The target is the bacterial HTH-type transcriptional repressor NicS.

Target sequence: MKAAAPAQATEEKPKQKRDPVRTKARILNSATQEFSRHGLGGARVERITKRAGANKRMLYYYFGGKELLFVAVLEKAYEDFGNAQRELHLDEFTPVEAMRRLMAFLWDYFLDNPEFIRLLNSENLHQAKHLKRSTRVHELASHILAILGGVVRRGQAEGVFRPDVDINQLYITVTGLGYFYLSNRYTLSTLLAMDMLAPDARSARLAHITEVVVAYLTADRA

Starting minibinder sequence: SMKALLKELNELADEILQFYRDNDMEDEEAEAEADAMLEELEKKQLELYEAMVAGDEEAAEAYFEFQKSAKEKHDKHLAEEEQ

All structures and binding effects here are computed predictions, untested by experiment.

The first trial is I16D+L78T, and predicted binding comes out far weaker than for the starting design, which remains our reference, the best binder so far. Binder I16 rests against target Y60, while L78 grazes target Y61. The mutant has no reliable modeled placement. Putting a charge where a hydrophobic side chain meets an aromatic ring is a plausible cause, though L78T may contribute.

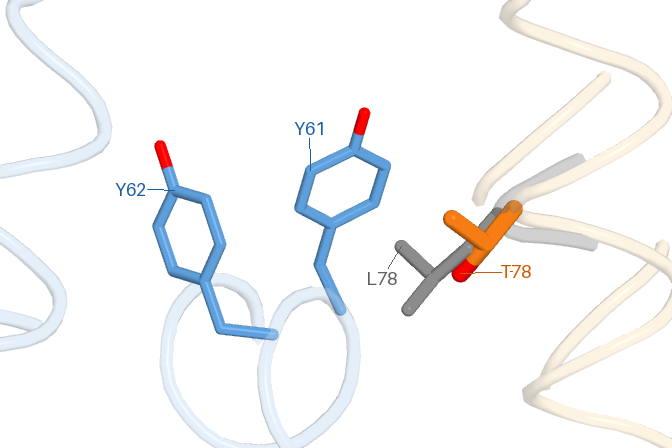
L78T overlaid on the earlier pose near target Y61 and Y62, with the old side chain gray, the new one orange and target residues blue. The close-ups each come from a single predicted structure, whose polar contacts are dashed; the text goes by what most predictions agree on, which may be fewer bonds.

Put simply, D35E+E42R is predicted to make the binder stick far less tightly. In the reference, D35 lies against target K56 and E42 against target V45. The mutant finds no convincing docked position. A longer acid at 35 or a bulky positive charge at 42 may fit poorly there.

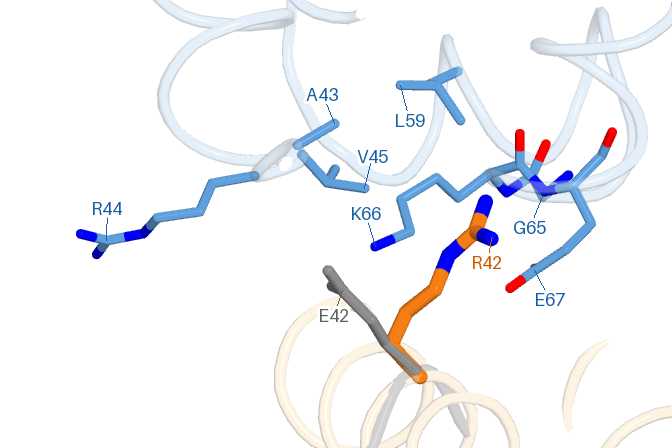
E42R overlaid on the earlier pose, near target R44, V45, K66 and E67.

Under E26L, predicted affinity moves upward. This binder loop residue trades a salt bridge with target R18 for packing against target R57, which binder M25 stops touching. Leucine may suit the hydrocarbon stretch of that arginine in this arrangement. The mutant becomes the reference.

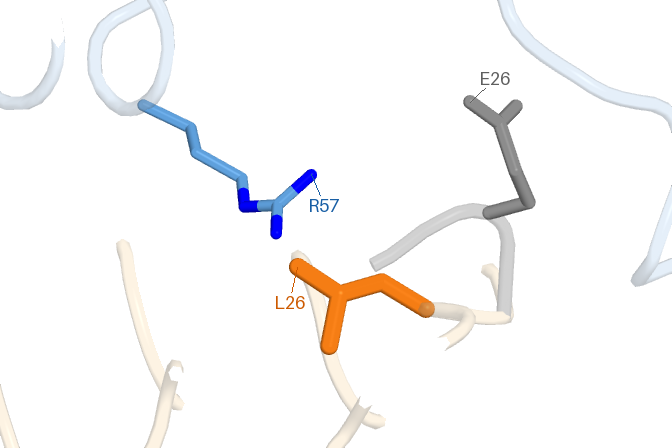
E26L beside target R57, with the old binder overlaid on the new pose.

Once D27E+E42D is in place, the binder is expected to hold the target more loosely. Binder D27 has no consistent partner, whereas E42 touches target V45. Shortening residue 42 could cost that contact, but the mutant's placement is too uncertain to tell.

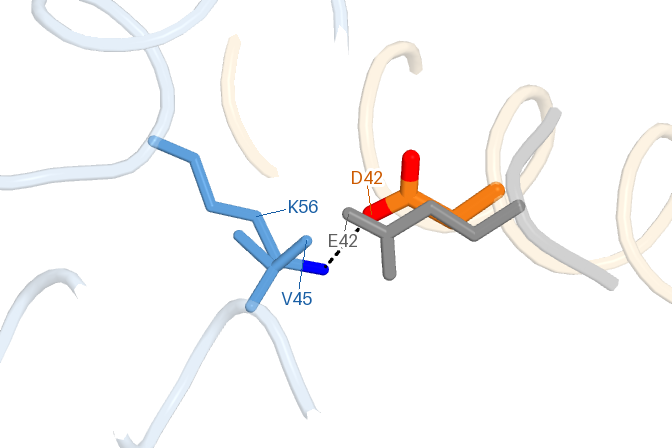
E42D with target V45 and K56.

The Y49F change seems to hurt predicted binding. Phenylalanine keeps the ring against target L40, G41 and H126 but cannot make tyrosine's hydrogen bond to H126. Binder L46 also loses contact with target G41. Since the mutation removes only a hydroxyl, that polar group appears to matter.

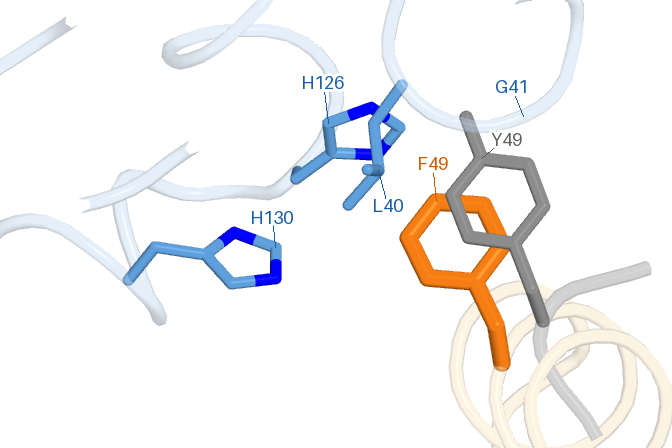
Y49F among target L40, G41, H126 and H130.

Honestly, the M25Y+E31Q+Y63H+L78M mutant looks like a big step backward in the predictions. Binder M25 and E31 have little contact to lose, but Y63 sits against target E67 and H130, hydrogen bonding to the latter, and L78 leans on target Y61. Disturbing Y63 is a reasonable suspect, although four mutations and no dependable bound structure leave the cause open.

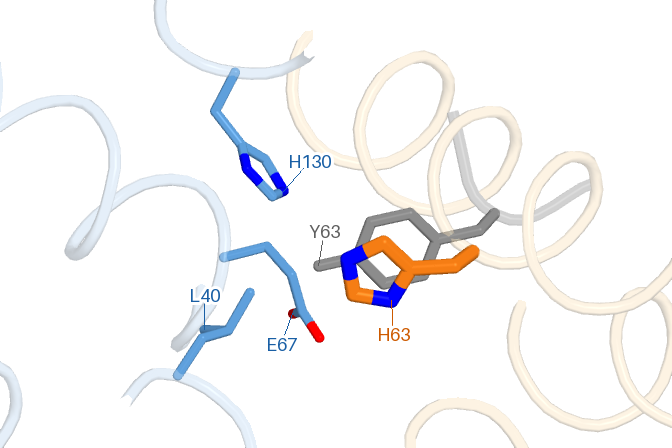
Y63H with target L40, E67 and H130.

With I16V+L26E+D35A+L38I, computed binding comes out weaker than for the reference. Binder V16 no longer reaches target Y60, and E26 and A35 only brush target R57 and K56, respectively. I38 keeps leucine's partners, target K56 and Y60. Binder Y20 and M25 gain hydrogen bonds with target R57, but these apparently fail to make up for the thinner packing.

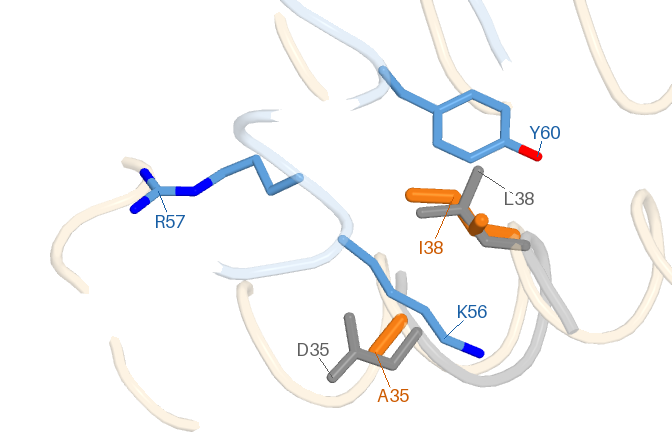
L38I and D35A beside target K56, R57 and Y60.

In plain terms, L38Y+E39R+L46M+Y63E makes the modeled binder stick far less tightly. All four original residues touch the target: L38 meets its K56 and Y60, E39 forms a salt bridge with its K56, L46 meets its G41, and Y63 engages its E67 and H130. No trustworthy arrangement emerges for the mutant. Repulsion may contribute, since R39 would face target K56 and E63 would face target E67.

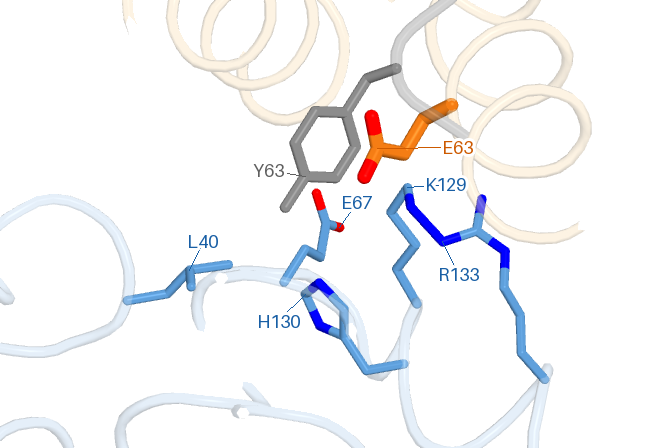
Y63E with target L40, E67, K129, H130 and R133.

Under Y20F, predicted affinity hardly moves, and the reference keeps Y20. The ring still lies against target R57 and Y60, the backbone of F20 hydrogen bonds to R57, and binder L41 gains contact with Y60. Unlike the hydroxyl at binder position 49, this one seems dispensable here.

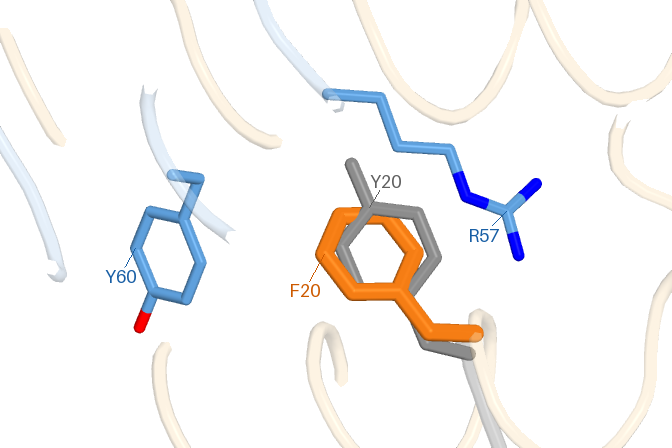
Y20F beside target R57 and Y60.

Once L38Y+Q45M is introduced, the binder is predicted to bind more loosely. It also docks differently. Binder Y38 adds target R57 to its partners K56 and Y60, while M45 gives up glutamine's hydrogen bond to target E67 and meets target G64 instead. Either the extra bulk or the missing polar contact could be responsible.

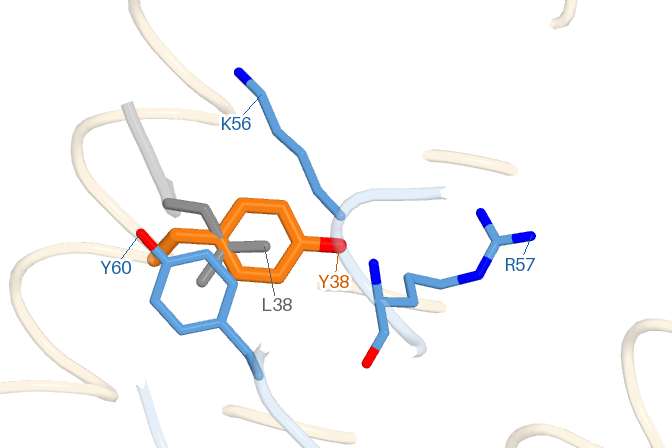
L38Y with target K56, R57 and Y60.

The L78E change seems to hurt modeled binding. Leucine rests on target Y61, but glutamate makes no lasting contact, and binder H74 also stops packing against that ring. This suggests that target Y61 prefers a sizable nonpolar neighbor at this spot.

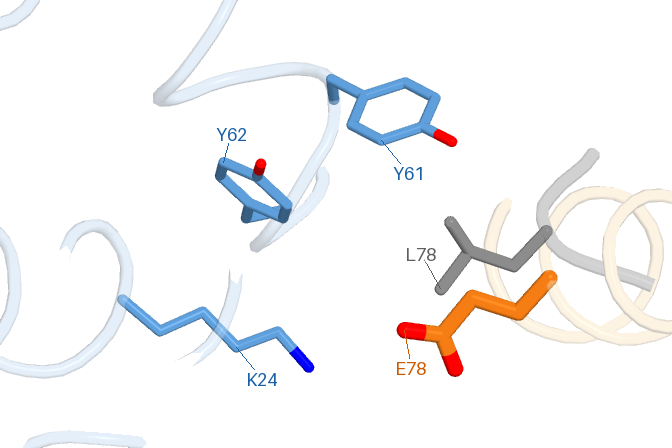
L78E near target K24, Y61 and Y62.

Frankly, the L26E+E39D+H74N+H77F mutant looks like a large improvement in predicted binding, and it becomes the reference. Binder F77 settles against target Y61, which histidine only skimmed. N74 keeps a hydrogen bond to the backbone of target Y60 but sheds histidine's other contacts. D39 preserves the salt bridge to target K56, despite lying near the like charge of target E46.

Binder position 26 returns to glutamate and releases target R57, which M25 touches again, and L41 picks up target Y60. Better aromatic packing at 77 is an attractive explanation, but no single mutation can claim the gain.

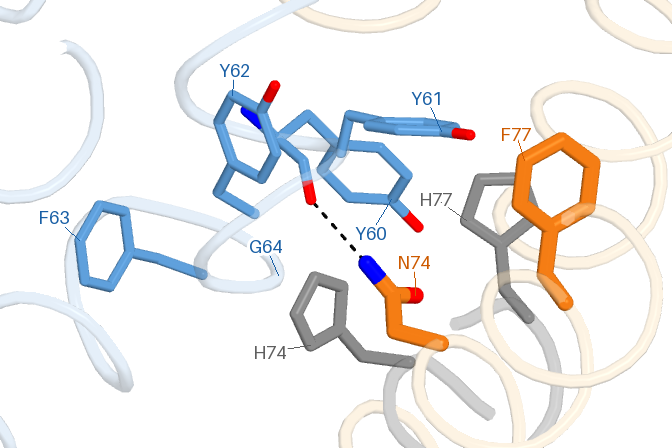
H74N and H77F alongside target Y60, Y61, Y62, F63 and G64.

With D39E+N74D+L78A+E82N, predicted binding comes out weaker than for the new reference. The binder shifts, and D74 now forms a salt bridge with target R57, hydrogen bonds to target N55 and touches target M58 and Y61. Meanwhile, position 39 loses its bridge to target K56, 78 loses target Y61, and 82 loses a faint contact with target K2. The new interactions apparently do not repay those losses.

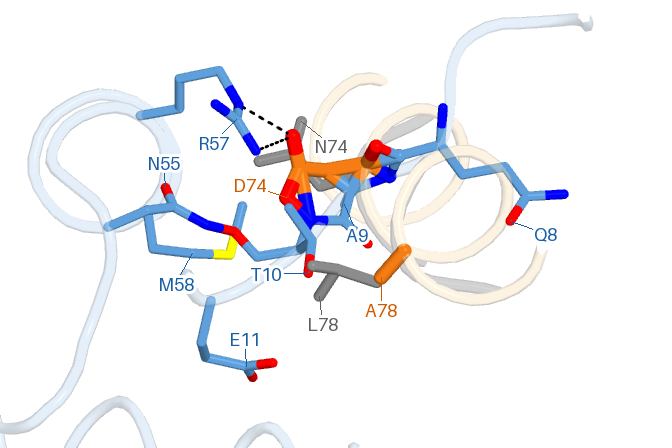
N74D and L78A with target residues including N55, R57 and M58, the old binder overlaid on the new pose.

Put simply, D39E+F64Q is expected to make the binder stick far less tightly. Binder F64 lies across target K129, H130 and R133, whereas Q64 finds no stable partner in an altered binding arrangement. Position 39 also loses its bridge to target K56. Earlier references form that bridge with E39, so the missing ring is the likelier culprit, though it is not tested alone.

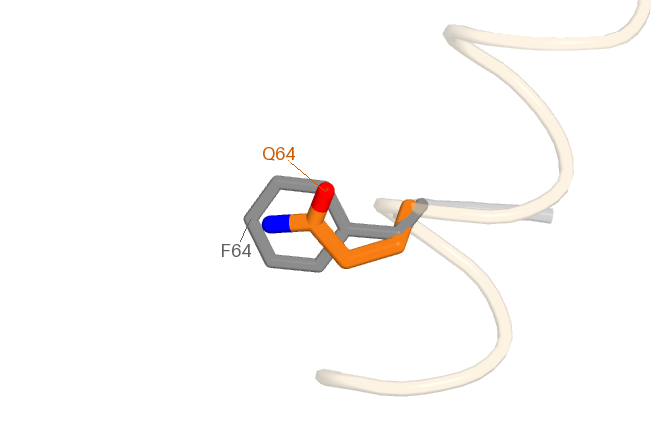
F64Q with the old binder overlaid on the new pose and no target residue near enough to draw.

Under L38F, computed affinity moves sharply downward. Phenylalanine retains target K56 and Y60 and adds target R57, so the contacts alone do not explain the drop. Both variants containing L38Y also fare poorly, which suggests that a rigid ring fits this site less well than leucine.

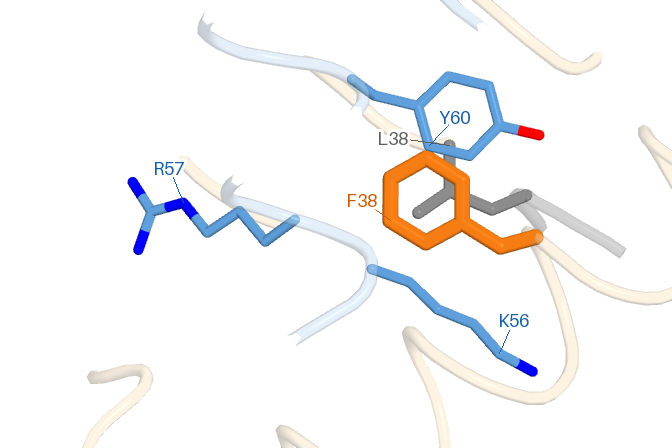
L38F beside target K56, R57 and Y60.

Once E31I+Q67L is in place, the binder is predicted to bind more tightly, and both mutations are kept. Binder E31 only grazes target N55, but I31 packs against target R57. That arginine also gains a contact with binder A34, a salt bridge with D35 and, through its backbone, a hydrogen bond with Y20. Binder L67 keeps glutamine's contact with target E67 and adds target L68. Extra nonpolar packing at either site, or both, may explain the gain.

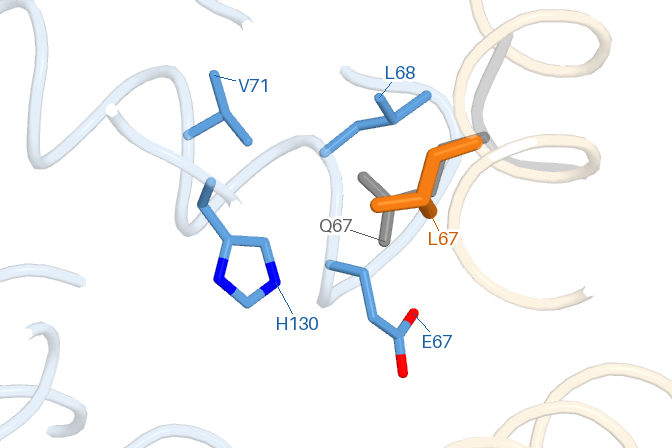
Binder Q67L among target E67, L68, V71 and H130.

The best design overall carries E31I+E39D+Q67L+H74N+H77F and is predicted to bind far better than the start, with a confidently modeled interface.

Final sequence: SMKALLKELNELADEILQFYRDNDMEDEEAIAEADAMLDELEKKQLELYEAMVAGDEEAAEAYFEFLKSAKEKNDKFLAEEEQ

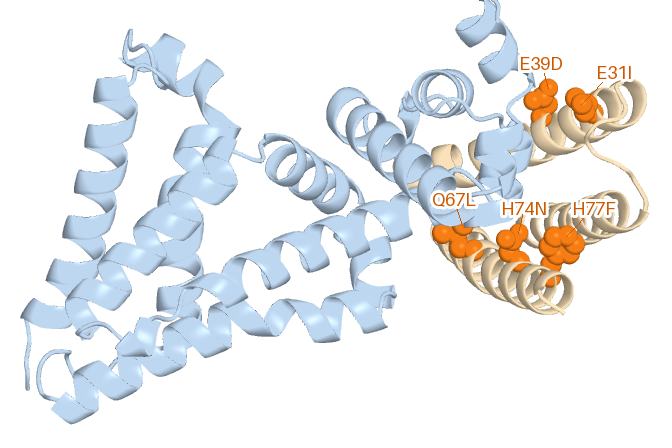
The final complex, with the target pale blue, the binder pale orange and side chains that differ from the start as orange spheres.

Against NicS, the predictions favor a binder that surrounds target Y60 and Y61 with hydrophobic side chains. Binder I16, L17, L38 and L41 cover Y60, F77 and L78 cover Y61, and the ring at 20 reaches both in the final design. Beside them, target K56 and R57 are matched by a mix of packing and opposite charge, supplied by binder I31, A34, D35 and D39. Farther along, the favored design puts leucine at 67 against target L68 and phenylalanine at 64 across target K129, H130 and R133.

The predictions also favor keeping several hydrogen bonds: binder Y49 to target H126, Y63 to target H130, Q45 to target E67, and N74 to the target backbone around Y61. Single mutations give the clearest support for leucine at 38, tyrosine at 49 and leucine at 78, while the five retained mutations are supported only in combination.

The changes to avoid, by the same predictions, are a ring at binder position 38, loss of the hydroxyl at 49 and an acid at 78. With less certainty, they also argue against charging or shrinking I16 and against replacing E42, Y63 or F64.